# Mutational analysis of an antibody Fv against a Caudoviricetes coil-containing protein

The target, a coil-containing protein from unclassified Caudoviricetes, had the sequence: MSMFKMHDSDPINMKETKRVDWPFKNMEVGQTVEIGSEHNEMFQKARIAAHALASTKRWKFSTDLGSNGSLYIKRTA

The starting Fv was: VH: EVQLQQSGAELVKPGASVKLSCTASGFTFTEYLIHWVKQRPEQGLEWIGRIYPEDGDTRYDPKFQGKATITADTSSNSAYLQVSSLTSEDTAVYYCARNDFQSNAMDYWGQGTSVTVSS VL: DIQMTQTTSSLSASLGDRVTISCRASQDISNFLNWYQQKPDGTVKLLIYYTYYLDSGVPSRFSGSGSGTDYSLTISNLEQEDVATYFCQQSDSGLLTFGGGTKLEIK

The predicted pose of the binder on its target:
Amino acid sequence: MSMFKMHDSDPINMKETKRVDWPFKNMEVGQTVEIGSEHNEMFQKARIAAHALASTKRWKFSTDLGSNGSLYIKRTA
Amino acid sequence: EVQLQQSGAELVKPGASVKLSCTASGFTFTEYLIHWVKQRPEQGLEWIGRIYPEDGDTRYDPKFQGKATITADTSSNSAYLQVSSLTSEDTAVYYCARNDFQSNAMDYWGQGTSVTVSS
Amino acid sequence: DIQMTQTTSSLSASLGDRVTISCRASQDISNFLNWYQQKPDGTVKLLIYYTYYLDSGVPSRFSGSGSGTDYSLTISNLEQEDVATYFCQQSDSGLLTFGGGTKLEIK
Repeated sequence: MSMFKMHDSDPINMKETKRVDWPFKNMEVGQTVEIGSEHNEMFQKARIAAHALASTKRWKFSTDLGSNGSLYIKRTA
Repeated sequence: EVQLQQSGAELVKPGASVKLSCTASGFTFTEYLIHWVKQRPEQGLEWIGRIYPEDGDTRYDPKFQGKATITADTSSNSAYLQVSSLTSEDTAVYYCARNDFQSNAMDYWGQGTSVTVSS
Repeated sequence: DIQMTQTTSSLSASLGDRVTISCRASQDISNFLNWYQQKPDGTVKLLIYYTYYLDSGVPSRFSGSGSGTDYSLTISNLEQEDVATYFCQQSDSGLLTFGGGTKLEIK
């Protein structure tokens, strides 16, 4: 059994959606999520997702880039 | 395949109300915002409001507060826009669109519903 | 509310051209700026979100740039299928607003 299928062109059913299961909707006020520097390519996506949720729920997040290179996102309200 | 199927064209009289539907398929309806957008003939796009079907929360542009009512029915994966006290200014195409939290953007749009208010 | 201005309401260009469409916000929107394409038949598609990111399936000849209050959409190698009206939209506020649109025609 092959784990892979090779296509010469994009299949009709192909969808290039990158969905991340962000933890933000489960956070309580005062909780902080850390995203390590090895995932720095996700930092802007994390900010976008947190902002969208905050606007929807009328919550507030603060974000800080730590000296260790980690992104911290804290629910403040 | 993500789809937003909107109800058919409406011809309505001034003073009446109209209720437009938007039926979702191909995604988990409760996990996305549904927006409604108005476009008058030869005009730009105008945001009316949105609903979050997960909890039924709505938000409206102040210009539409009291004029438009957005609801959702999670059992039928449908969102609705009701426009009341119709005037000629309500003659427009009305779009529904889903908003993805991953992009914070309206990533899929319905085909639009034409509403004509005859004077 | 946040006002979005597209000062160019229409423009005409040739196949293969590079065109740039501008959008200005009435306040800093921190790159929460999206671009939409509306075809003549009324079909609307997301092109770009958060100033820079192409939506899935959008050709790489589309690109976005900007910061603060000033944003732009660039289309390189203009093709016939790019005939459309282009709208910017801010999502910094929970009260969303669109620019007035820029109609692109090919001569």

The site comprised a helical stretch from Gln44 to Lys57 and the loop residues Arg19, Trp22 and Arg58. The heavy chain faced the loops and the far end of the helix, while light-chain aromatics lay around Ile48. Numbering is sequential along each chain; antibody residues are labelled heavy or light, and all others belong to the target. All structures and outcomes were computed, and none was confirmed experimentally.

## 1. Heavy Q102W and light S56R

This pair was predicted to be strongly deleterious to the starting design, the first baseline. Heavy Gln102 had rested against Arg19 and hydrogen-bonded to Trp22 and the Val20 backbone, while light Ser56 grazed Glu16. Tryptophan may have been too bulky, but the variant could not be placed reliably.

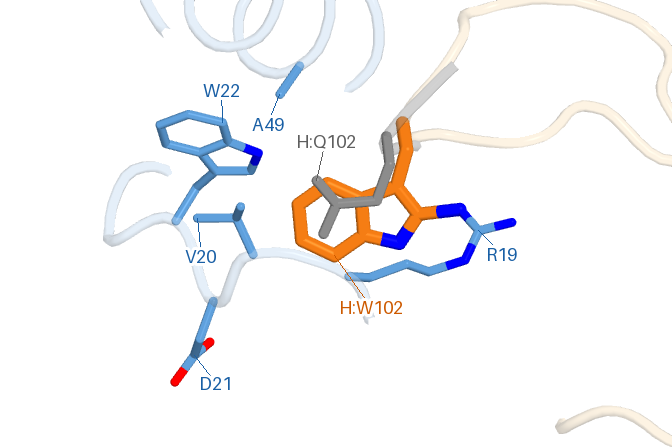
Heavy Q102W is shown near Arg19, Val20 and Trp22, with the old side chain gray, the new one orange and target residues blue. Here and below, any dashes link polar atoms that lie close in one sampled model; some don't hold up in repeat predictions, and the text doesn't count them.

## 2. Heavy N104P and light D92K

These mutations were predicted to be beneficial and formed the new baseline. Heavy Pro104 met Ile48, a suitably nonpolar partner, where asparagine had met Ala52. Light Lys92 kept the backbone hydrogen bond to His51. The Fv shifted, with heavy Glu31 replacing heavy Tyr32 against Arg19 and forming a salt bridge, and heavy Phe101 reaching Lys25. Neither mutation could be credited alone.

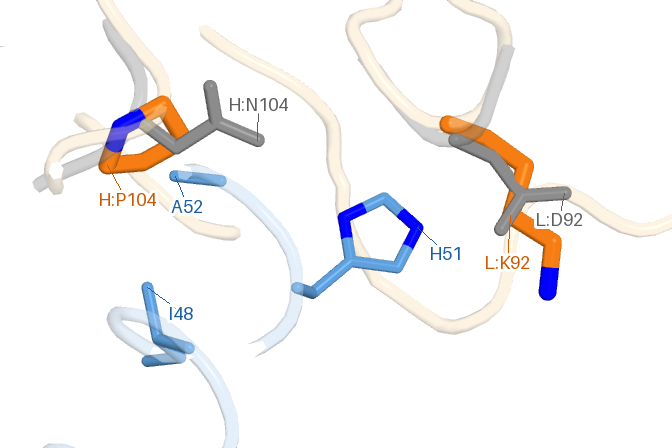
Heavy N104P and light D92K are shown with Ile48, His51 and Ala52.

## 3. Heavy R59Y and light Y52Q

The prediction was deleterious. Tyrosine removed a like charge beside Arg58 but scarcely reached that residue, and light position 52 had no stable contact either way. Light Phe32 also left Ile48, although the contacts offered no clear explanation.

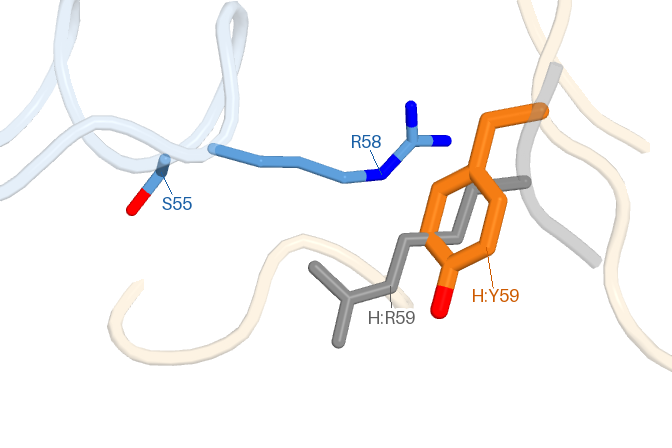
Heavy R59Y is shown with Ser55 and Arg58.

## 4. Heavy D100N/D107R

A strongly deleterious effect was predicted, with no dependable binding geometry. Heavy Asp100 had formed a salt bridge with Arg19, which neutral asparagine cannot do. Heavy Asp107 had no lasting target contact but may have supported the CDR-H3 loop.

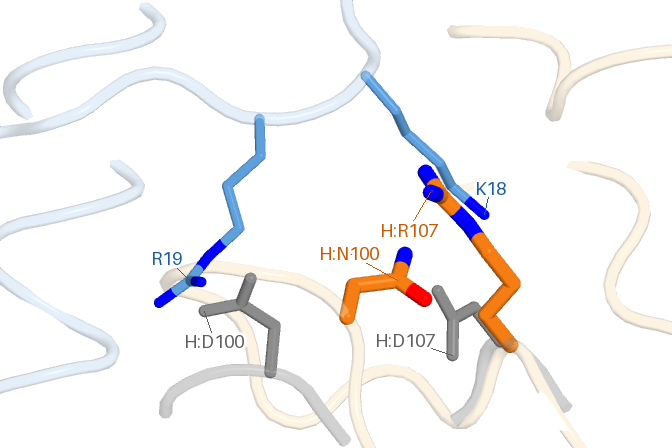
Heavy D100N/D107R is overlaid on the earlier pose, near Lys18 and Arg19.

## 5. Heavy E31W and light D55E

The combination was predicted to be neutral and was not retained. Heavy Trp31 gave up the salt bridge but still lay against Arg19, suggesting that the charge was dispensable here. Light position 55 remained out of contact.

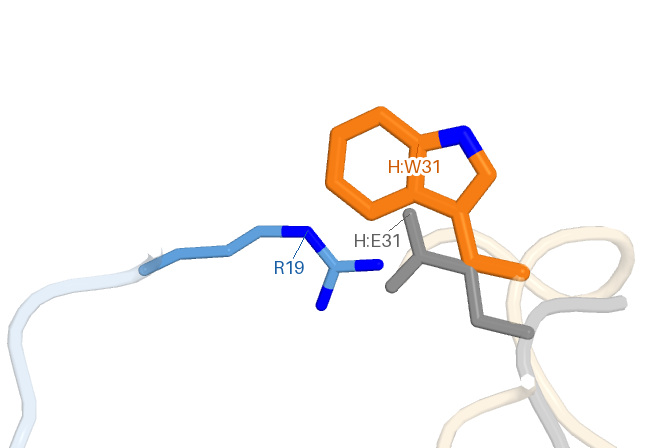
Heavy E31W is shown beside Arg19.

## 6. Heavy E54K and light Y50A

Together these were predicted to be strongly deleterious. Reversing the charge of heavy Glu54 broke its salt bridge with Lys57, and light Ala50 kept Ile48 but lost Gln44. Heavy Glu31 also parted from Arg19. Placing lysine by such a basic surface was a plausible cause.

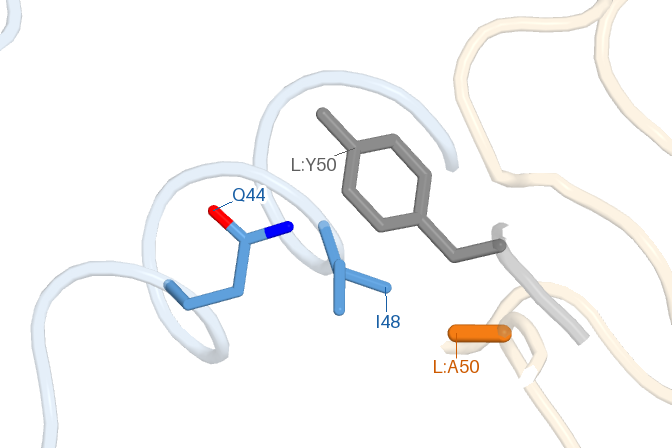
Light Y50A is shown with Gln44 and Ile48.

## 7. Heavy F101R and light F32P

The predicted effect was strongly deleterious. Heavy Phe101 had lain against Lys25, Leu53 and Thr56; arginine lost Thr56 and brought positive charge near Lys25. Light Pro32 abandoned Ile48 and His51. Losing either aromatic ring could have been responsible.

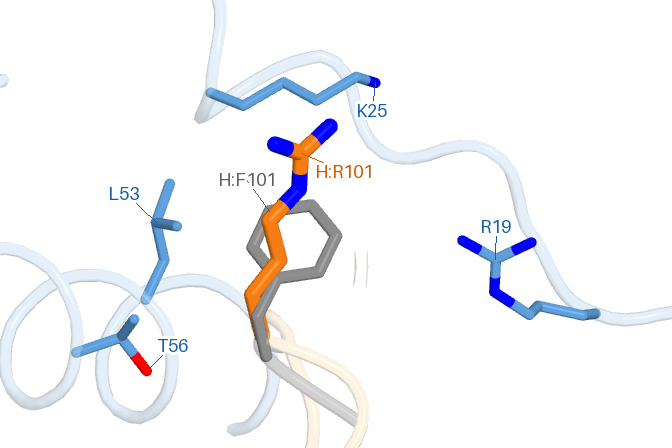
Heavy F101R is shown among Arg19, Lys25, Leu53 and Thr56.

## 8. Heavy F29I/E31K

This variant was predicted to be deleterious. Heavy Lys31 lost Arg19 and sat near Lys25, where repulsion was likely. Heavy position 29 made no stable target contact, though an effect on loop shape remained possible.

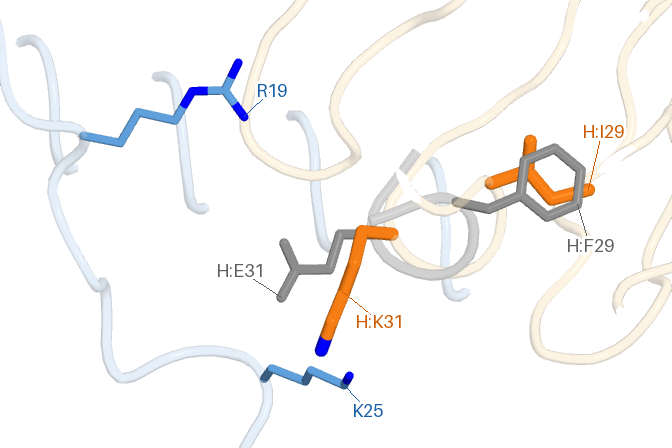
Heavy F29I/E31K is shown with Arg19 and Lys25.

## 9. Light F32G/Y50F

These mutations were predicted to be strongly deleterious. Light Phe50 preserved the contacts with Gln44 and Ile48, whereas light Gly32 lost Ile48 and His51. As in round 7, the missing ring at light position 32 was a likely contributor.

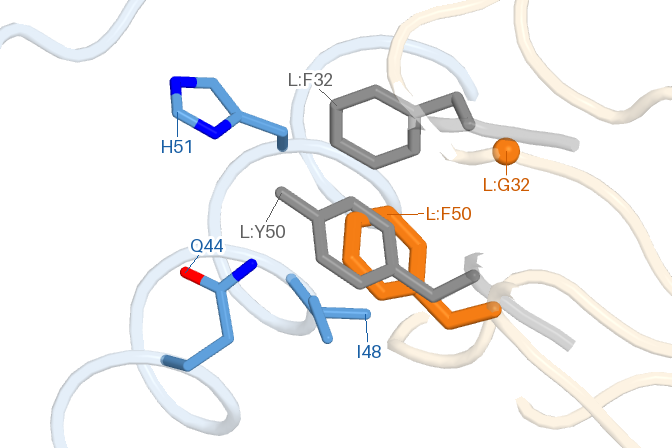
Light F32G/Y50F is shown with Gln44, Ile48 and His51.

## 10. Heavy T58E and light Y50T

A neutral outcome was predicted, and the baseline stood. Heavy Glu58 kept the backbone hydrogen bond to Arg58, which needs no particular side chain. Light Thr50 held Ile48 but not Gln44, much as alanine had, suggesting that heavy E54K mattered more in round 6.

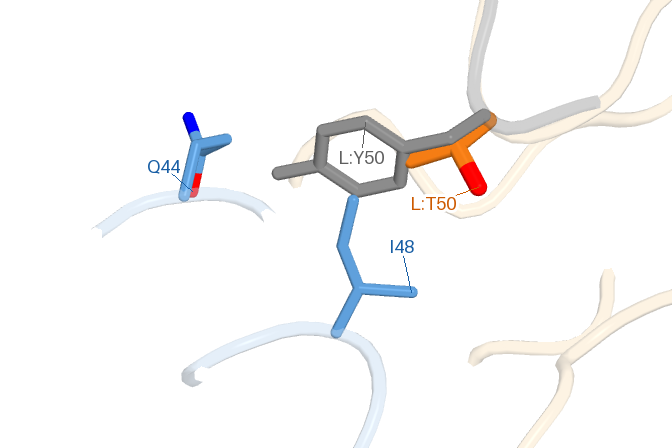
Light Y50T is shown with Gln44 and Ile48.

## 11. Heavy S103Y/D107S

The pair was predicted to be strongly deleterious, and its placement was uncertain. Heavy Ser103 had only brushed Ala52, and tyrosine may have crowded the site. Alternatively, removing heavy Asp107, as in round 4, may have unsettled the loop.

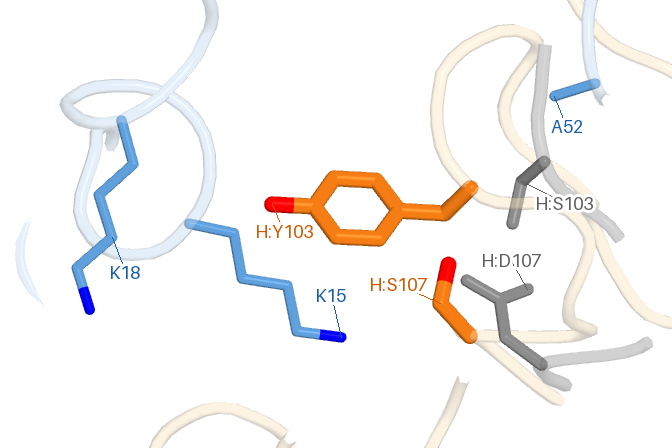
Heavy S103Y/D107S is shown with Lys15, Lys18 and Ala52.

## 12. Heavy Y32L/F101Y

Here the prediction was deleterious. Heavy Tyr101 reproduced the phenylalanine contacts, while heavy Leu32 lost a marginal contact with Arg19 and heavy Glu31 no longer packed there. These small changes left the cause unclear.

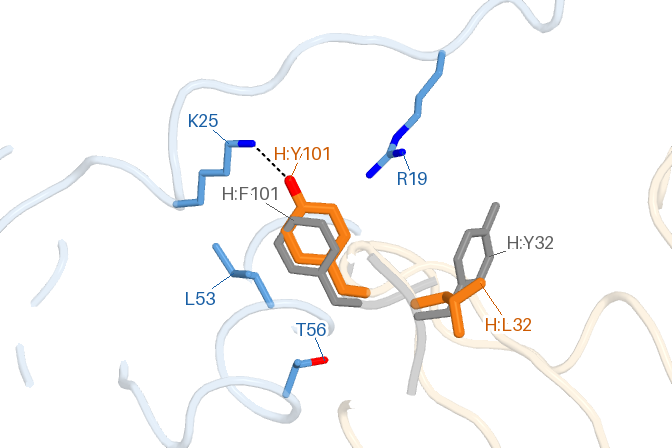
Heavy Y32L/F101Y is shown with Arg19, Lys25, Leu53 and Thr56.

## 13. Heavy Y52W/P104M

These larger residues were predicted to be deleterious. Heavy Trp52 kept Thr56 but lost Lys57, and heavy Met104 met His51 and Ala52 instead of Ile48. Heavy Phe101 lost its backbone hydrogen bond to Thr56, perhaps because added bulk or the loss of proline's rigidity moved the loop.

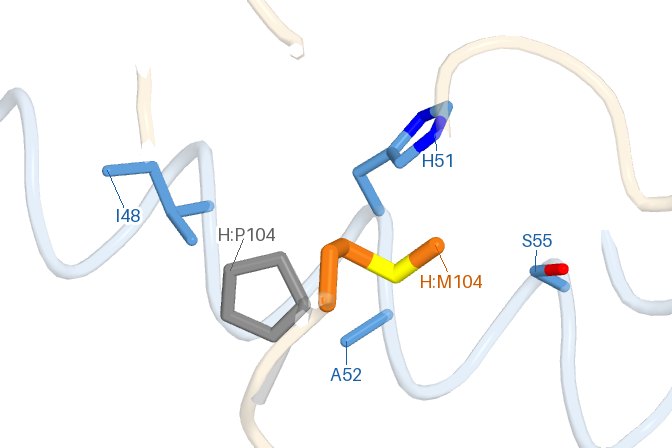
Heavy P104M is shown with Ile48, His51, Ala52 and Ser55.

## 14. Heavy L33F/D57N

The mutations were predicted to be strongly deleterious, leaving no trustworthy model of the complex. Heavy Leu33 had sat against Thr56, where phenylalanine might not fit, and asparagine removed the charge that paired heavy Asp57 with Arg58.

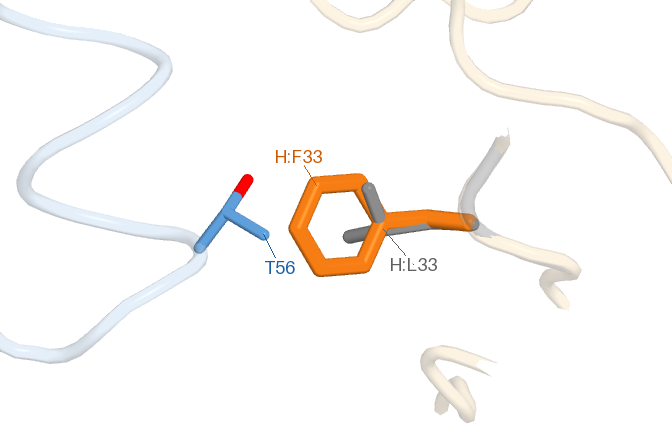
Heavy L33F is overlaid on the earlier pose beside Thr56.

## 15. Heavy E31Y/R50Y

A deleterious effect was predicted. Heavy Tyr31 lay against Arg19 without a salt bridge, as the tolerated tryptophan had. Heavy Tyr50 kept the hydrogen bond to the Thr56 backbone and packed against that residue, but heavy Tyr52 lost Thr56, and heavy Asp57 and heavy Thr58 lost their bonds to Arg58. This disruption of CDR-H2 seemed the likelier cause.

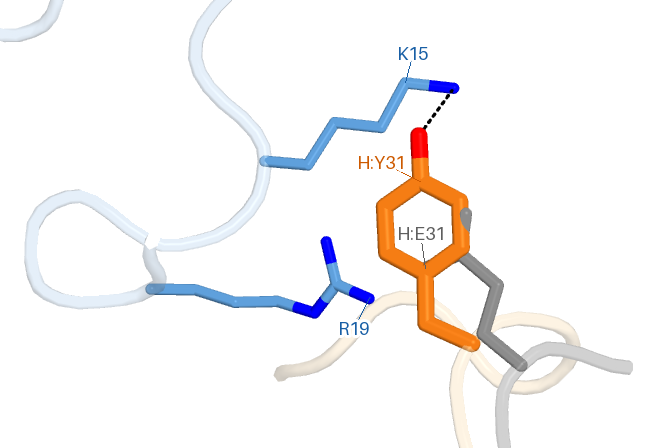
Heavy E31Y is shown with Lys15 and Arg19.

## 16. Light T51S/S91K

This pair was predicted to be beneficial and was carried into the baseline. Light position 51 stayed out of contact, and light Lys91, like serine, only grazed His51, so any effect was probably indirect. Heavy Arg59 gained contact with Arg58 and a hydrogen bond to the Ser55 backbone, while heavy Arg50 lost its bond to Thr56 and light Phe32 left Ile48.

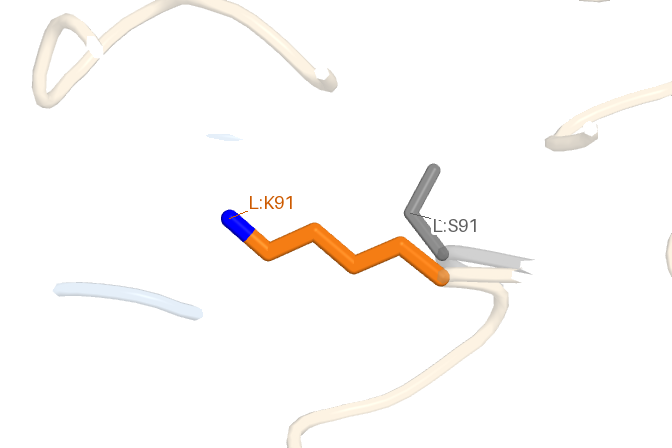
Light S91K is shown with no target residue close enough to draw.

## 17. Heavy Q102D/S103H

The prediction was beneficial, and the variant became the baseline. Heavy Asp102 met Ala49, where glutamine had by then contacted Trp22 and Leu53; heavy His103 remained marginal to Ala52. Heavy Arg50 regained its bond to the Thr56 backbone, and heavy Asp55 formed a salt bridge with Lys57. A short acidic residue may have suited the basic surroundings, although the mutations were not tested separately.

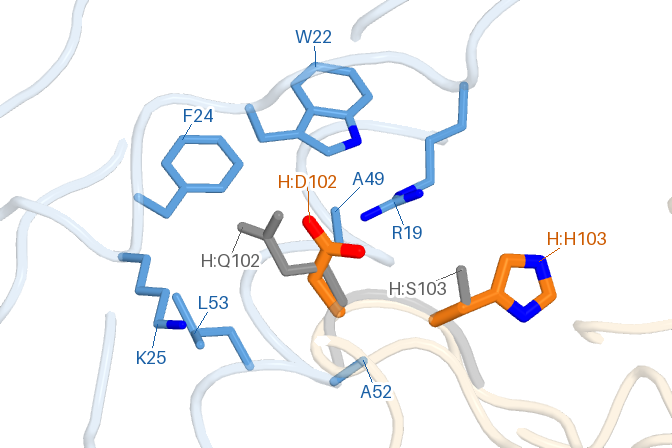
Heavy Q102D/S103H is shown with Trp22, Ala49, Ala52 and Leu53.

## The final design and the preferences of the site

The best design combined heavy Q102D/S103H/N104P with light T51S/S91K/D92K. It had a confidently modelled interface and was predicted to be a large improvement on the start.

Its sequence was: VH: EVQLQQSGAELVKPGASVKLSCTASGFTFTEYLIHWVKQRPEQGLEWIGRIYPEDGDTRYDPKFQGKATITADTSSNSAYLQVSSLTSEDTAVYYCARNDFDHPAMDYWGQGTSVTVSS VL: DIQMTQTTSSLSASLGDRVTISCRASQDISNFLNWYQQKPDGTVKLLIYYSYYLDSGVPSRFSGSGSGTDYSLTISNLEQEDVATYFCQQKKSGLLTFGGGTKLEIK

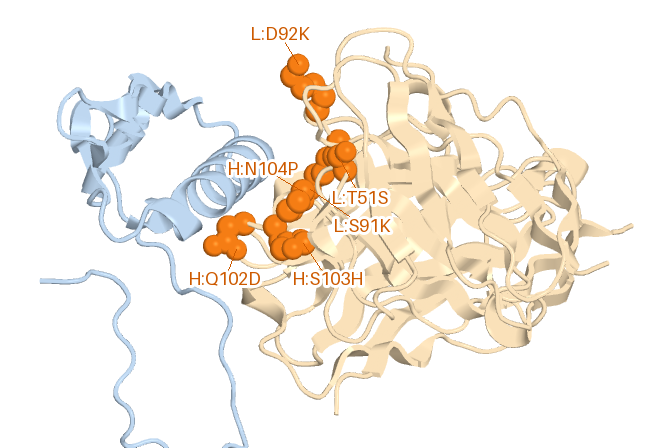
The final complex is shown with the target pale blue, the Fv pale orange and mutated side chains as orange spheres.

Because mutations came in pairs, individual preferences remain inferences. The predictions favored acidic residues facing the target's basic ones: heavy Asp100 at Arg19, heavy Glu54 and heavy Asp55 at Lys57, and heavy Asp57 at Arg58. Along the helix they favored nonpolar or aromatic side chains: heavy Phe101 at Leu53, heavy Leu33 and heavy Tyr52 at Thr56, light Phe32 at His51, and heavy Pro104 and light Tyr53 at Ile48. Heavy position 102 did best with aspartate, while heavy positions 31 and 58 and light position 50 tolerated some substitution.

The predictions argued against positive charge at heavy positions 31, 54 and 101, extra bulk at heavy positions 33, 52 and 102, and loss of light Phe32 or heavy Asp107. Added lysine was not uniformly unfavorable, however, since the best design carried it at light positions 91 and 92, beside His51.